The starting design is an 88-residue helical minibinder, and its target is a PIN domain-containing protein from Alcaligenaceae.

Target: MVSDSSSTGAPVPAALAAARRAPHYLVLDACVLMSSILRPLLLDVADAGFFRPIWSARIGQEWRRNAARIWAVAPEQLDAQWADMTARFPDADPGDLSAYEAGLRYSDEKDWHVIAAGLASRARSTSQMTPEVRVLTWNLKDFNKGELKRQGLTAWDPDRQLSAWLEQSPEPMLPLLMTVRTHALARGRDEPVAQTLKRERLFRCGRLLATMEGVAA

Starting design: MKLSNREERKELLKQIFKLMLKLYQATSEEFDKYVGELEELIKEFKDASAKFNDDDDDEDDKRYKEFVKTFKEALKDPKKAFKKFKKK

Predicted structure:
């Protein structure tokens, strides 16, 4: 394929790099957005160009409902946070999902809207190449793997996704993972980053960092 | 045991990378110490790079310079560190 940019010694422009490979869309299930550490980390990774976040009005409603219940936070603060996220990523919501729920049968019905958001985002994409779409969720068992495969989708948990990016692209991912410290400090947690990653169920990421440290002799 | 400029820069990058990885395990007391050591190594790397910028510069060297800069910025101001990747 193309090697012209690397042969000239100039950095590949972000727009040209995007044209050479399919964009990666991740539907962020409400459970993934619940963490005050993982959520800002993933959104920073999206800003760095690793993926486009996909969500919907219903994902936002589920997130706000659960956060209000669990954290006892004023609804106005949650509305403001959701509005900020939507303004930051204005293309994340693909719009009406009803046409894309109609063909689903085997995954848990309460999660069809998550799959439909992925399908709608792909179908309505203006990208030059068809996006690769993945559902990011902690509740993998709610998503039928055969049904996802027939629709051309996958589902991964955040630990698998972040560890894959760390392994493939450590240079941008290492500084991104270090921002976890900033988010933890903002919440009053002054602890090693490795401990925060473990608390966030990012066990593969933590082991990969430790392995990299052991090899860096 | 005198290293060429290219070998010196590669050795400094190995030490920088090793120290960056230690930061993920660092307690609060260790973190500030390791950041101070990291800043000294980055300064040495910058000085070494400035001395021999025509013959020893290559694509890997430019890539590692950008990586080191991004990591340092992420330690100080995460919101600013990644703005350049979003530029399109």
């Amino acid at each position: 394929m193309v090697s012209d940019s690397s042969s000239t010694g100039a950095p590949v422009p972000a727009a040209l790099a995007a044209a050479r490979r399919a964009p990666h869309y991740l539907v962020l299930d409400a459970c993934v957005l619940m963490s005050s550490i993982l959520r800002p980390l993933l959104l920073d990774v999206a800003d760095a160009g690793f993926f486009r976040p996909i969500w919907s009005a219903r994902i936002g409603q589920e997130w706000r409902r659960n956060a209000a219940r669990i954290w006892a936070v004023a609804p106005e603060q949650l509305d403001a946070q959701w509005a900020d996220m939507t303004a930051r990523f204005p293309d994340a919501d693909p719009g009406d999902l009803s046409a894309y729920e109609a063909g689903l049968r085997y995954s848990d019905e309460k999660d069809w809207h998550v799959i439909a958001a992925g399908l709608a985002s792909r179908a309505r994409s203006t990208s030059q190449m068809t996006p690769e779409v993945r559902v990011l969720t902690w509740n993998l068992k709610d998503f039928n793997k055969g049904e996802l495969k027939r629709q051309g989708l996958t589902a991964w948990d955040p630990d698998r996704q972040l560890s894959a990016w760390l392994e493939q692209s450590p240079e941008p991912m290492l500084p991104l993972l270090m921002t976890v410290r900033t988010h933890a400090l903002a919440r009053g947690r002054d602890e090693p980053v490795a401990q925060t990653l473990k608390r966030e169920r990012l066990f593969r990421c933590g082991r990969l960092l430790a392995t990299m440290e052991g090899v860096a002799a | 045991m005198k290293l060429s400029n290219r070998e010196e820069r590669k050795e400094l990058l190995k030490q920088i990378f090793k120290l960056m990885l230690k930061l993920y395990q660092a307690t609060s007391e260790e973190f500030d110490k390791y950041v101070g050591e990291l800043e000294e190594l980055i300064k040495e790397f910058k000085d070494a790079s400035a001395k021999f910028n025509d013959d020893d510069d290559d694509e890997d060297d430019k890539r590692y310079k950008e990586f080191v800069k991004t990591f340092k910025e992420a330690l100080k101001d995460p919101k600013k560190a990644f703005k350049k990747f979003k530029k399109k």

Every structure and binding effect described here is computed, and none is measured. Residues numbered above 88 belong to the target, and lower numbers belong to the binder unless marked otherwise.

The binder's first and third helices lie against a largely nonpolar patch around Leu174, Pro175 and Met178. Tyr24 reaches between Leu174, Leu177, Met178, Val193 and Leu209 and hydrogen-bonds to the target's backbone. Each trial is compared with the working design, the best so far, which begins as this sequence.

Q: Leu21 touches Met212 and Glu213, Arg63 forms a salt bridge with Glu171, and Phe67 rests on Glu171, Leu174 and Pro175. What do Leu21Arg, Arg63Leu and Phe67Asn do together?

A: They bring a large predicted loss, with no reliable binding pose. Making two nonpolar contacts polar while removing a salt bridge probably costs too much, though the effects cannot be separated.

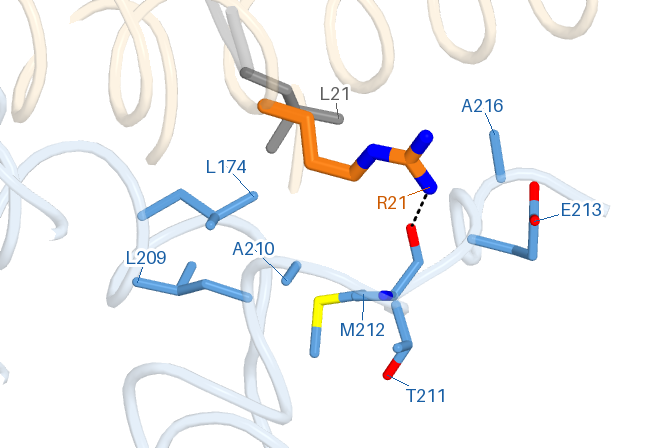
Leu21Arg near Met212 and Glu213, with the old side chain gray, the new one orange and target residues blue. In every panel, a dashed line is a polar contact in that particular model; the description keeps to bonds found in a majority of the models.

Q: Phe71 lies against Leu174, Pro175 and Met178. How does Phe71Trp fare?

A: It is expected to reduce affinity. Tryptophan keeps the same partners, but Phe17 loses Leu174 and Pro78 loses Thr182. The bigger ring may push neighbouring parts of the binder away.

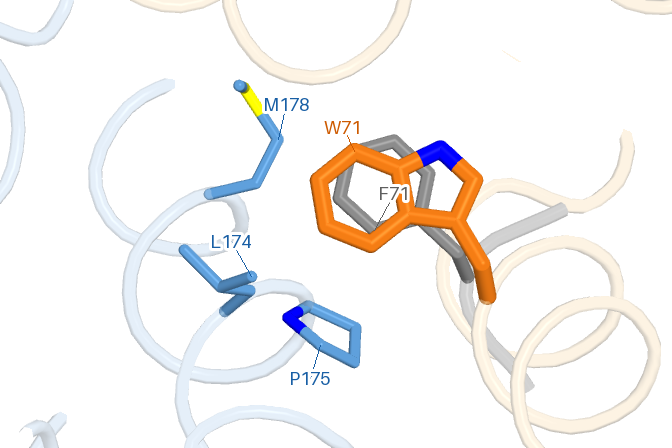
Phe71Trp beside Leu174, Pro175 and Met178.

Q: Leu13 has no lasting contact with the target. What follows from Leu13Phe?

A: The modelled interaction gets stronger, and Phe13 joins the working design. The binder shifts and the ring meets the target's Val2, probably because it reaches farther than leucine.

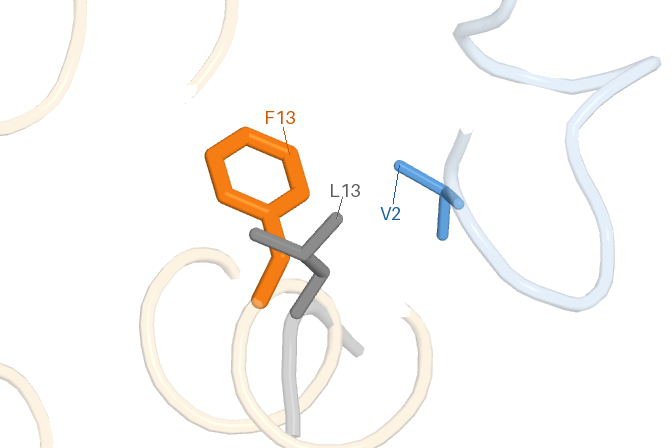
Leu13Phe with the target's Val2.

Q: With Phe13 touching the target's Val2, what does Phe13Ile do?

A: It gives a poorer predicted binder. Isoleucine finds no steady partner, the pose moves, and Leu23 leaves Met178. Since leucine also falls short, ring size or shape seems to matter beyond being nonpolar.

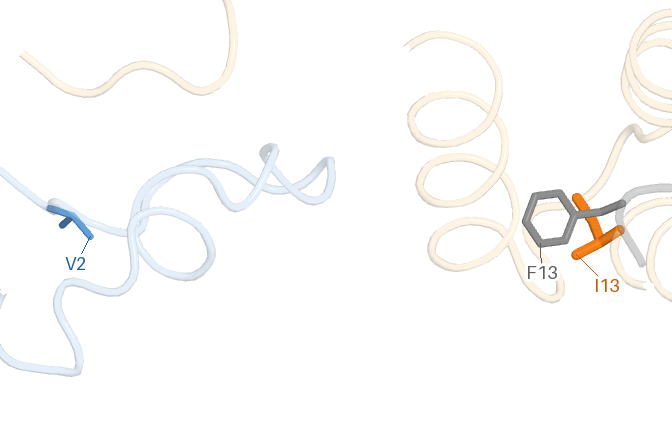
Phe13Ile with the target's Val2.

Q: Tyr24 fills the pocket between Leu174, Leu177, Met178, Val193 and Leu209. What happens with Tyr24Val?

A: Predicted affinity falls. Valine keeps the backbone-to-backbone hydrogen bonds with Val193 and Ala194, but loses the bond to Leu174 and the packing on Leu174, Leu177 and Met178, and the binder shifts. It is probably too short to fill the pocket.

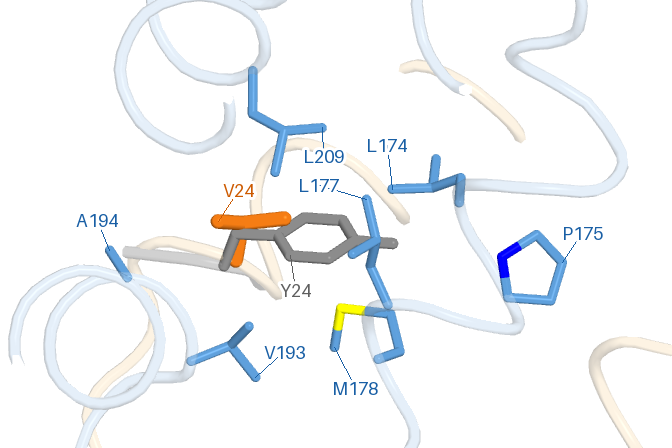
Tyr24Val among Leu174, Leu177, Met178, Val193 and Leu209.

Q: Tyr24 occupies that pocket, Phe67 covers Glu171, Leu174 and Pro175, and Phe85 touches the target's Ala48. What about Tyr24His, Phe67Met and Phe85Asn?

A: This variant comes out far behind in the prediction and has no dependable pose. Replacing these large rings at once plausibly removes too much nonpolar surface.

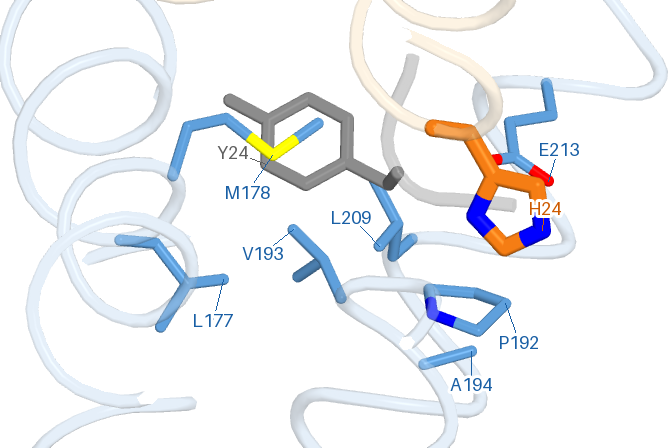
Tyr24His near Leu177, Met178, Val193 and Leu209.

Q: Lys10 and Asp60 have no steady target partners, Tyr64 grazes the target's Val2, and Phe82 sits on Pro175, Leu176 and Thr179. What comes of Lys10Trp, Asp60Trp, Tyr64Phe and Phe82Trp?

A: The modelled interaction gets much weaker, and no placement is trustworthy. The added bulk might disturb the fold or the docking, but there are no contacts to show which.

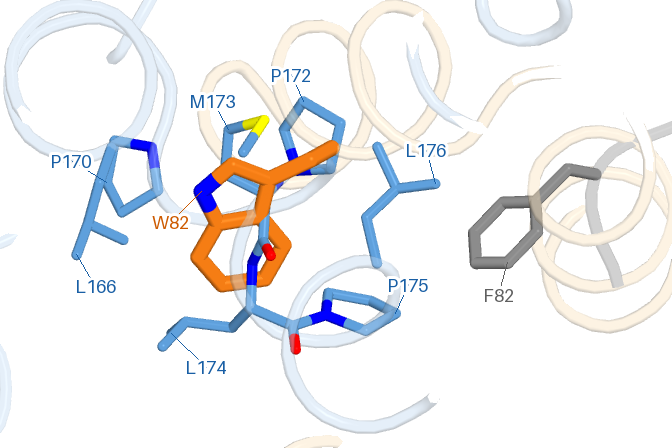
Phe82Trp laid onto the earlier design's pose, near Leu174, Pro175 and Leu176.

Q: Gln25 only brushes Pro192, Ala194, Ala210 and Glu213, Asp77 has no steady contact, and Phe82 sits on Pro175, Leu176 and Thr179. How do Gln25Tyr, Asp77Glu and Phe82His perform?

A: They are expected to enhance affinity, and all enter the working design. Tyr25 packs against Ala194, Leu209 and Glu213 and hydrogen-bonds to the Ala210 backbone. In a shifted pose, Glu77 skims Thr182, His82 skims Arg181, Leu185 and Asp190, and the Ala26 backbone bonds to Arg181. Tyrosine's mix of ring and hydroxyl plausibly helps, but its share is not isolated.

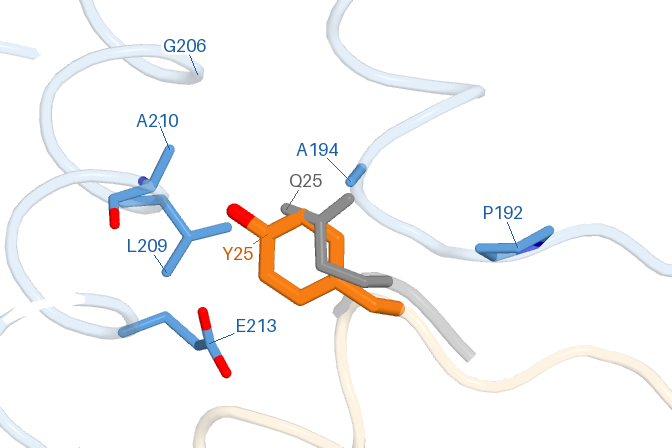
Gln25Tyr near Ala194, Leu209, Ala210 and Glu213.

Q: Phe85 now rests on Leu185, Gly188 and Asp190. What is the effect of Phe85Tyr?

A: Predicted binding is about the same, so phenylalanine stays. Tyrosine keeps the packing and adds a hydrogen bond to the Gly188 backbone, which may merely replace a bond to water.

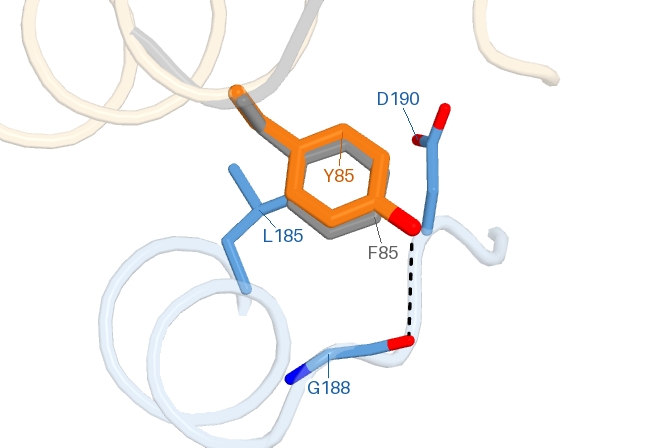
Phe85Tyr beside Leu185, Gly188 and Asp190.

Q: Met20 contacts Leu174, while Thr70 and Ala74 contact Pro175. Where do Met20Leu, Thr70Leu and Ala74Ile leave the design?

A: They leave it behind in the prediction. Leu20 adds Pro175, Leu70 moves to Pro172, and Ile74 adds Leu176, but the Ala26 bond to Arg181 and the Tyr25 contact with Leu209 disappear. Extra bulk around Pro175 may unsettle the fit elsewhere.

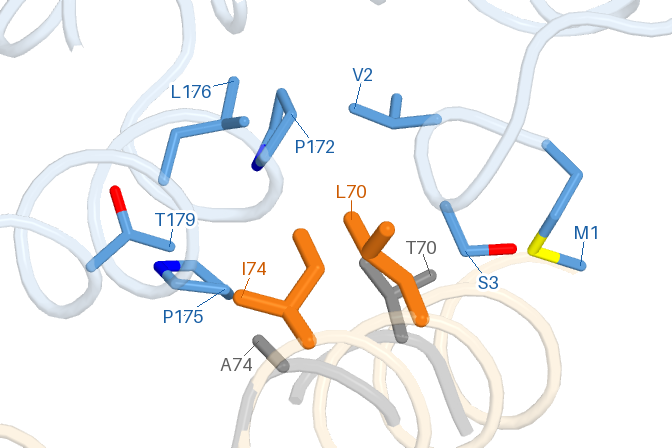
Thr70Leu and Ala74Ile near Pro172, Pro175 and Leu176.

Q: Leu75 leans on Met178. What does Leu75Phe bring?

A: It brings a predicted loss. The ring still meets Met178, but Phe71 loses that contact, Ala81 leaves Leu185, and Ala26 gives up its bond to Arg181, although His82 gains one. Crowding around Met178 is a likely cause.

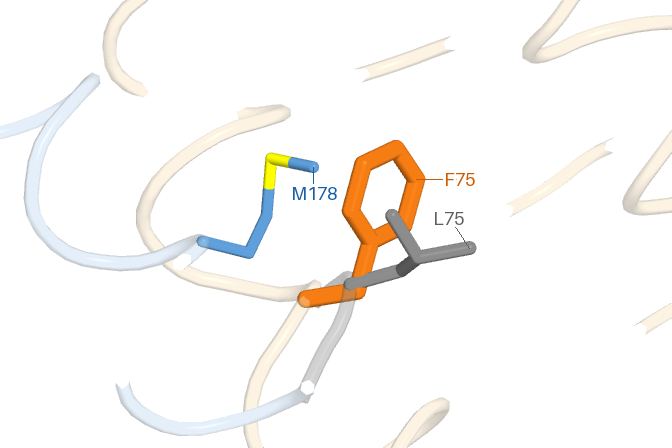
Leu75Phe beside Met178.

Q: Phe17 touches Leu174, Tyr25 lies on Ala194, Leu209 and Glu213 and bonds to Ala210, and Ala81 meets Thr182 and Leu185. How do Phe17Glu, Tyr25His and Ala81Val compare?

A: The modelled interaction weakens. The pose shifts, Glu17 has no steady contact, and Val81 only grazes Thr179. His25 bonds to Glu213 but loses Leu209 and the bond to the Ala210 backbone. A charge probably suits Leu174 poorly, though any of these changes could contribute.

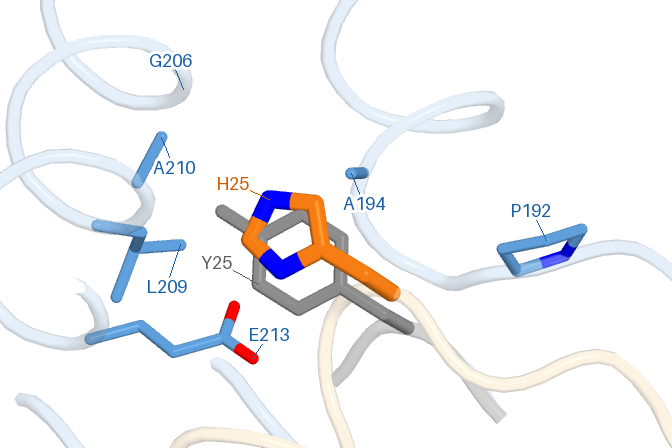
Tyr25His near Ala194, Leu209, Ala210 and Glu213.

Q: Leu21 contacts Leu174, Met212 and Glu213, Tyr24 fills its pocket, and Ala74 touches Pro175. What results from Leu21Ala, Tyr24Arg and Ala74Gly?

A: The variant is a much poorer predicted binder. Ala21 keeps only Leu174, Arg24 loses Leu174 and Leu177, and Gly74 hardly reaches Pro175. Thinner packing, a charge in a nonpolar pocket and a helix-loosening glycine could all play a part.

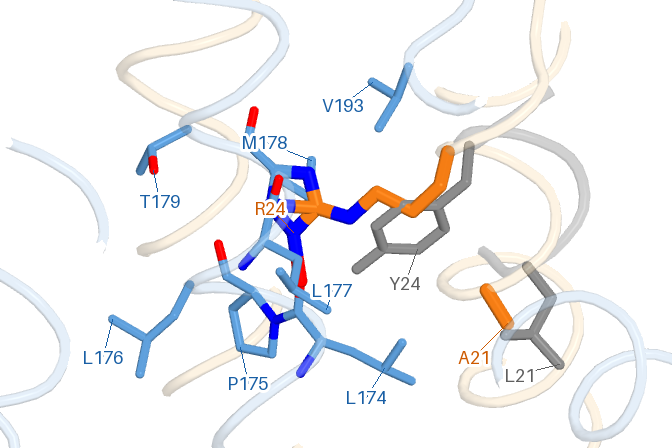
Tyr24Arg and Leu21Ala near Leu174, Leu177, Met178 and Val193.

Q: In the loop after the first helix, the Ala26 backbone bonds to Arg181 and Ser28 bonds to Asp190, while in the third helix Phe67 covers Glu171, Leu174 and Pro175. What do Ala26Pro, Ser28Thr and Phe67Met do?

A: They are expected to reduce affinity. Pro26 keeps its bond and Thr28 bonds to both Arg181 and Asp190, but Met67 retains only Glu171, and Leu75 and Pro78 leave Met178. The lost nonpolar packing may outweigh the added polar bonds.

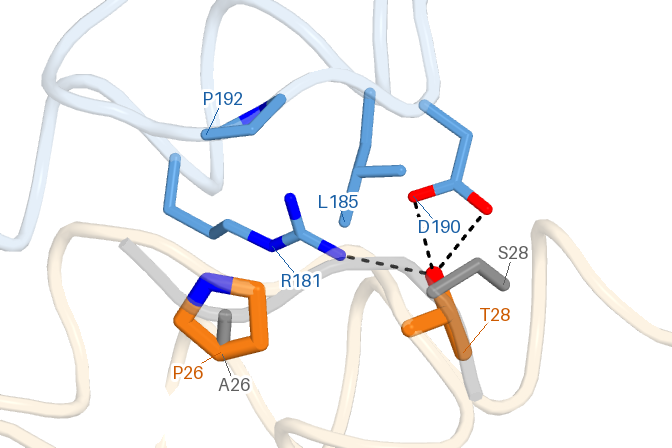
Ser28Thr and Ala26Pro near Arg181 and Asp190.

Q: Met20 contacts Leu174, Thr27 skims Arg181 and Pro192, Phe71 lies on Pro175 and Met178, and Pro78 touches Met178. What follows from Met20Leu, Thr27Asp, Phe71Thr and Pro78Ile?

A: The result is a predicted gain, and all pass into the working design. Leu20 spans Leu174, Pro175 and Met178, while Ile78 covers Met178, Thr179, Arg181 and Thr182. Asp27 and Thr71 make only glancing contact, and Tyr24 gains Leu197 and a bond to the Met178 backbone. Shrinking position 71 may make room for Leu20 and Ile78. No change earns the credit alone, and Met20Leu also appears in an earlier, losing combination.

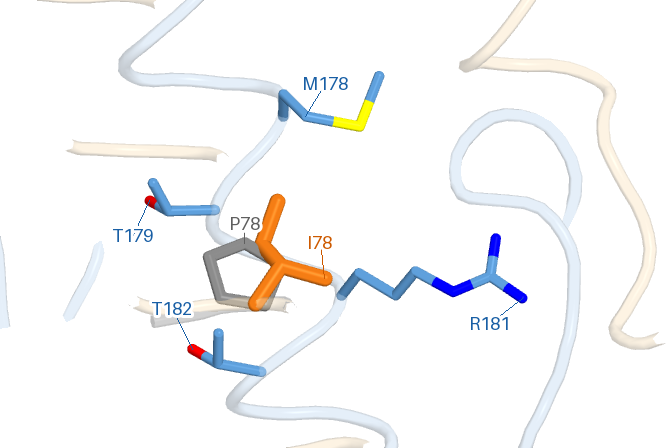
Pro78Ile beside Met178, Thr179, Arg181 and Thr182.

Q: Leu21 contacts Leu174, Met212 and Glu213, Tyr24 sits deep in its pocket, Phe67 covers Glu171 and Pro175, and Glu77 grazes Thr182. How do Leu21Val, Tyr24Thr, Phe67Leu and Glu77Arg fare?

A: They come out behind in the prediction. Val21 and Leu67 keep their partners, and Arg77 touches Thr179 and forms a salt bridge with the target's Asp44. Thr24, however, loses Leu174, Leu177, Met178 and Leu197. The emptied pocket is the likeliest cause, as with Tyr24Val.

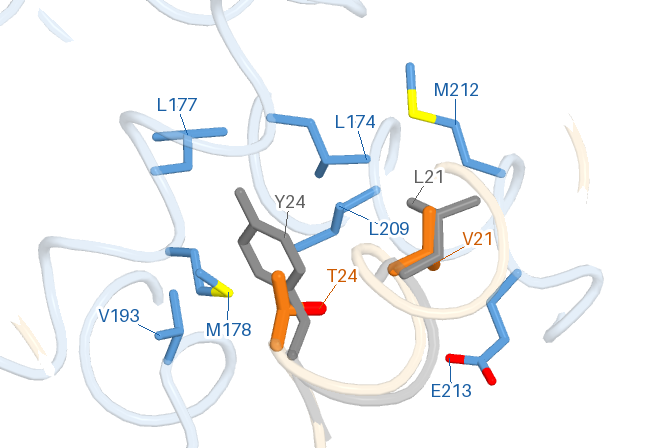
Tyr24Thr and Leu21Val near Leu174, Met178, Val193 and Met212.

The best design overall carries Leu13Phe, Met20Leu, Gln25Tyr, Thr27Asp, Phe71Thr, Asp77Glu, Pro78Ile and Phe82His. It is a far better predicted binder than the start, with a confidently modelled interface.

Final design: MKLSNREERKELFKQIFKLLLKLYYADSEEFDKYVGELEELIKEFKDASAKFNDDDDDEDDKRYKEFVKTTKEALKEIKKAHKKFKKK

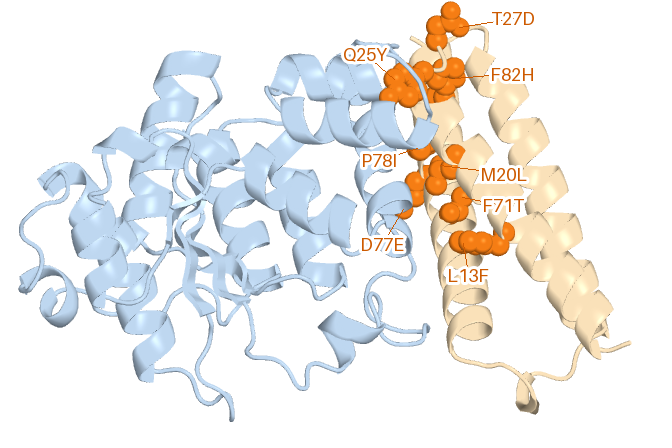
The whole final complex, with the target pale blue, the binder pale orange and the side chains that differ from the start as orange spheres.

Against this target, the predictions favor tyrosine at position 24, filling the nonpolar pocket and bonding to the backbone of Leu174 and Met178. Every variant replacing it falls behind. They also favor phenylalanine at 13, which ends up against Glu171.

The remaining preferences rest mostly on combined changes. Phe17, Leu20, Leu21 and Phe67 supply nonpolar cover around Leu174 and Pro175, and Ile78 does so around Met178. Tyr25 pairs ring packing with a bond to the Ala210 backbone. Polar links line the edges, with Arg63 to Glu171, the Ala26 backbone to Arg181 and His82 to Asp190. Position 85 accepts phenylalanine or tyrosine.

The predictions argue against larger side chains at 71 and 75, and more tentatively against bulk at 70 and 74 or charges at 17, 21 and 24. They also discourage trading nonpolar packing for extra hydrogen bonds or salt bridges at the rim.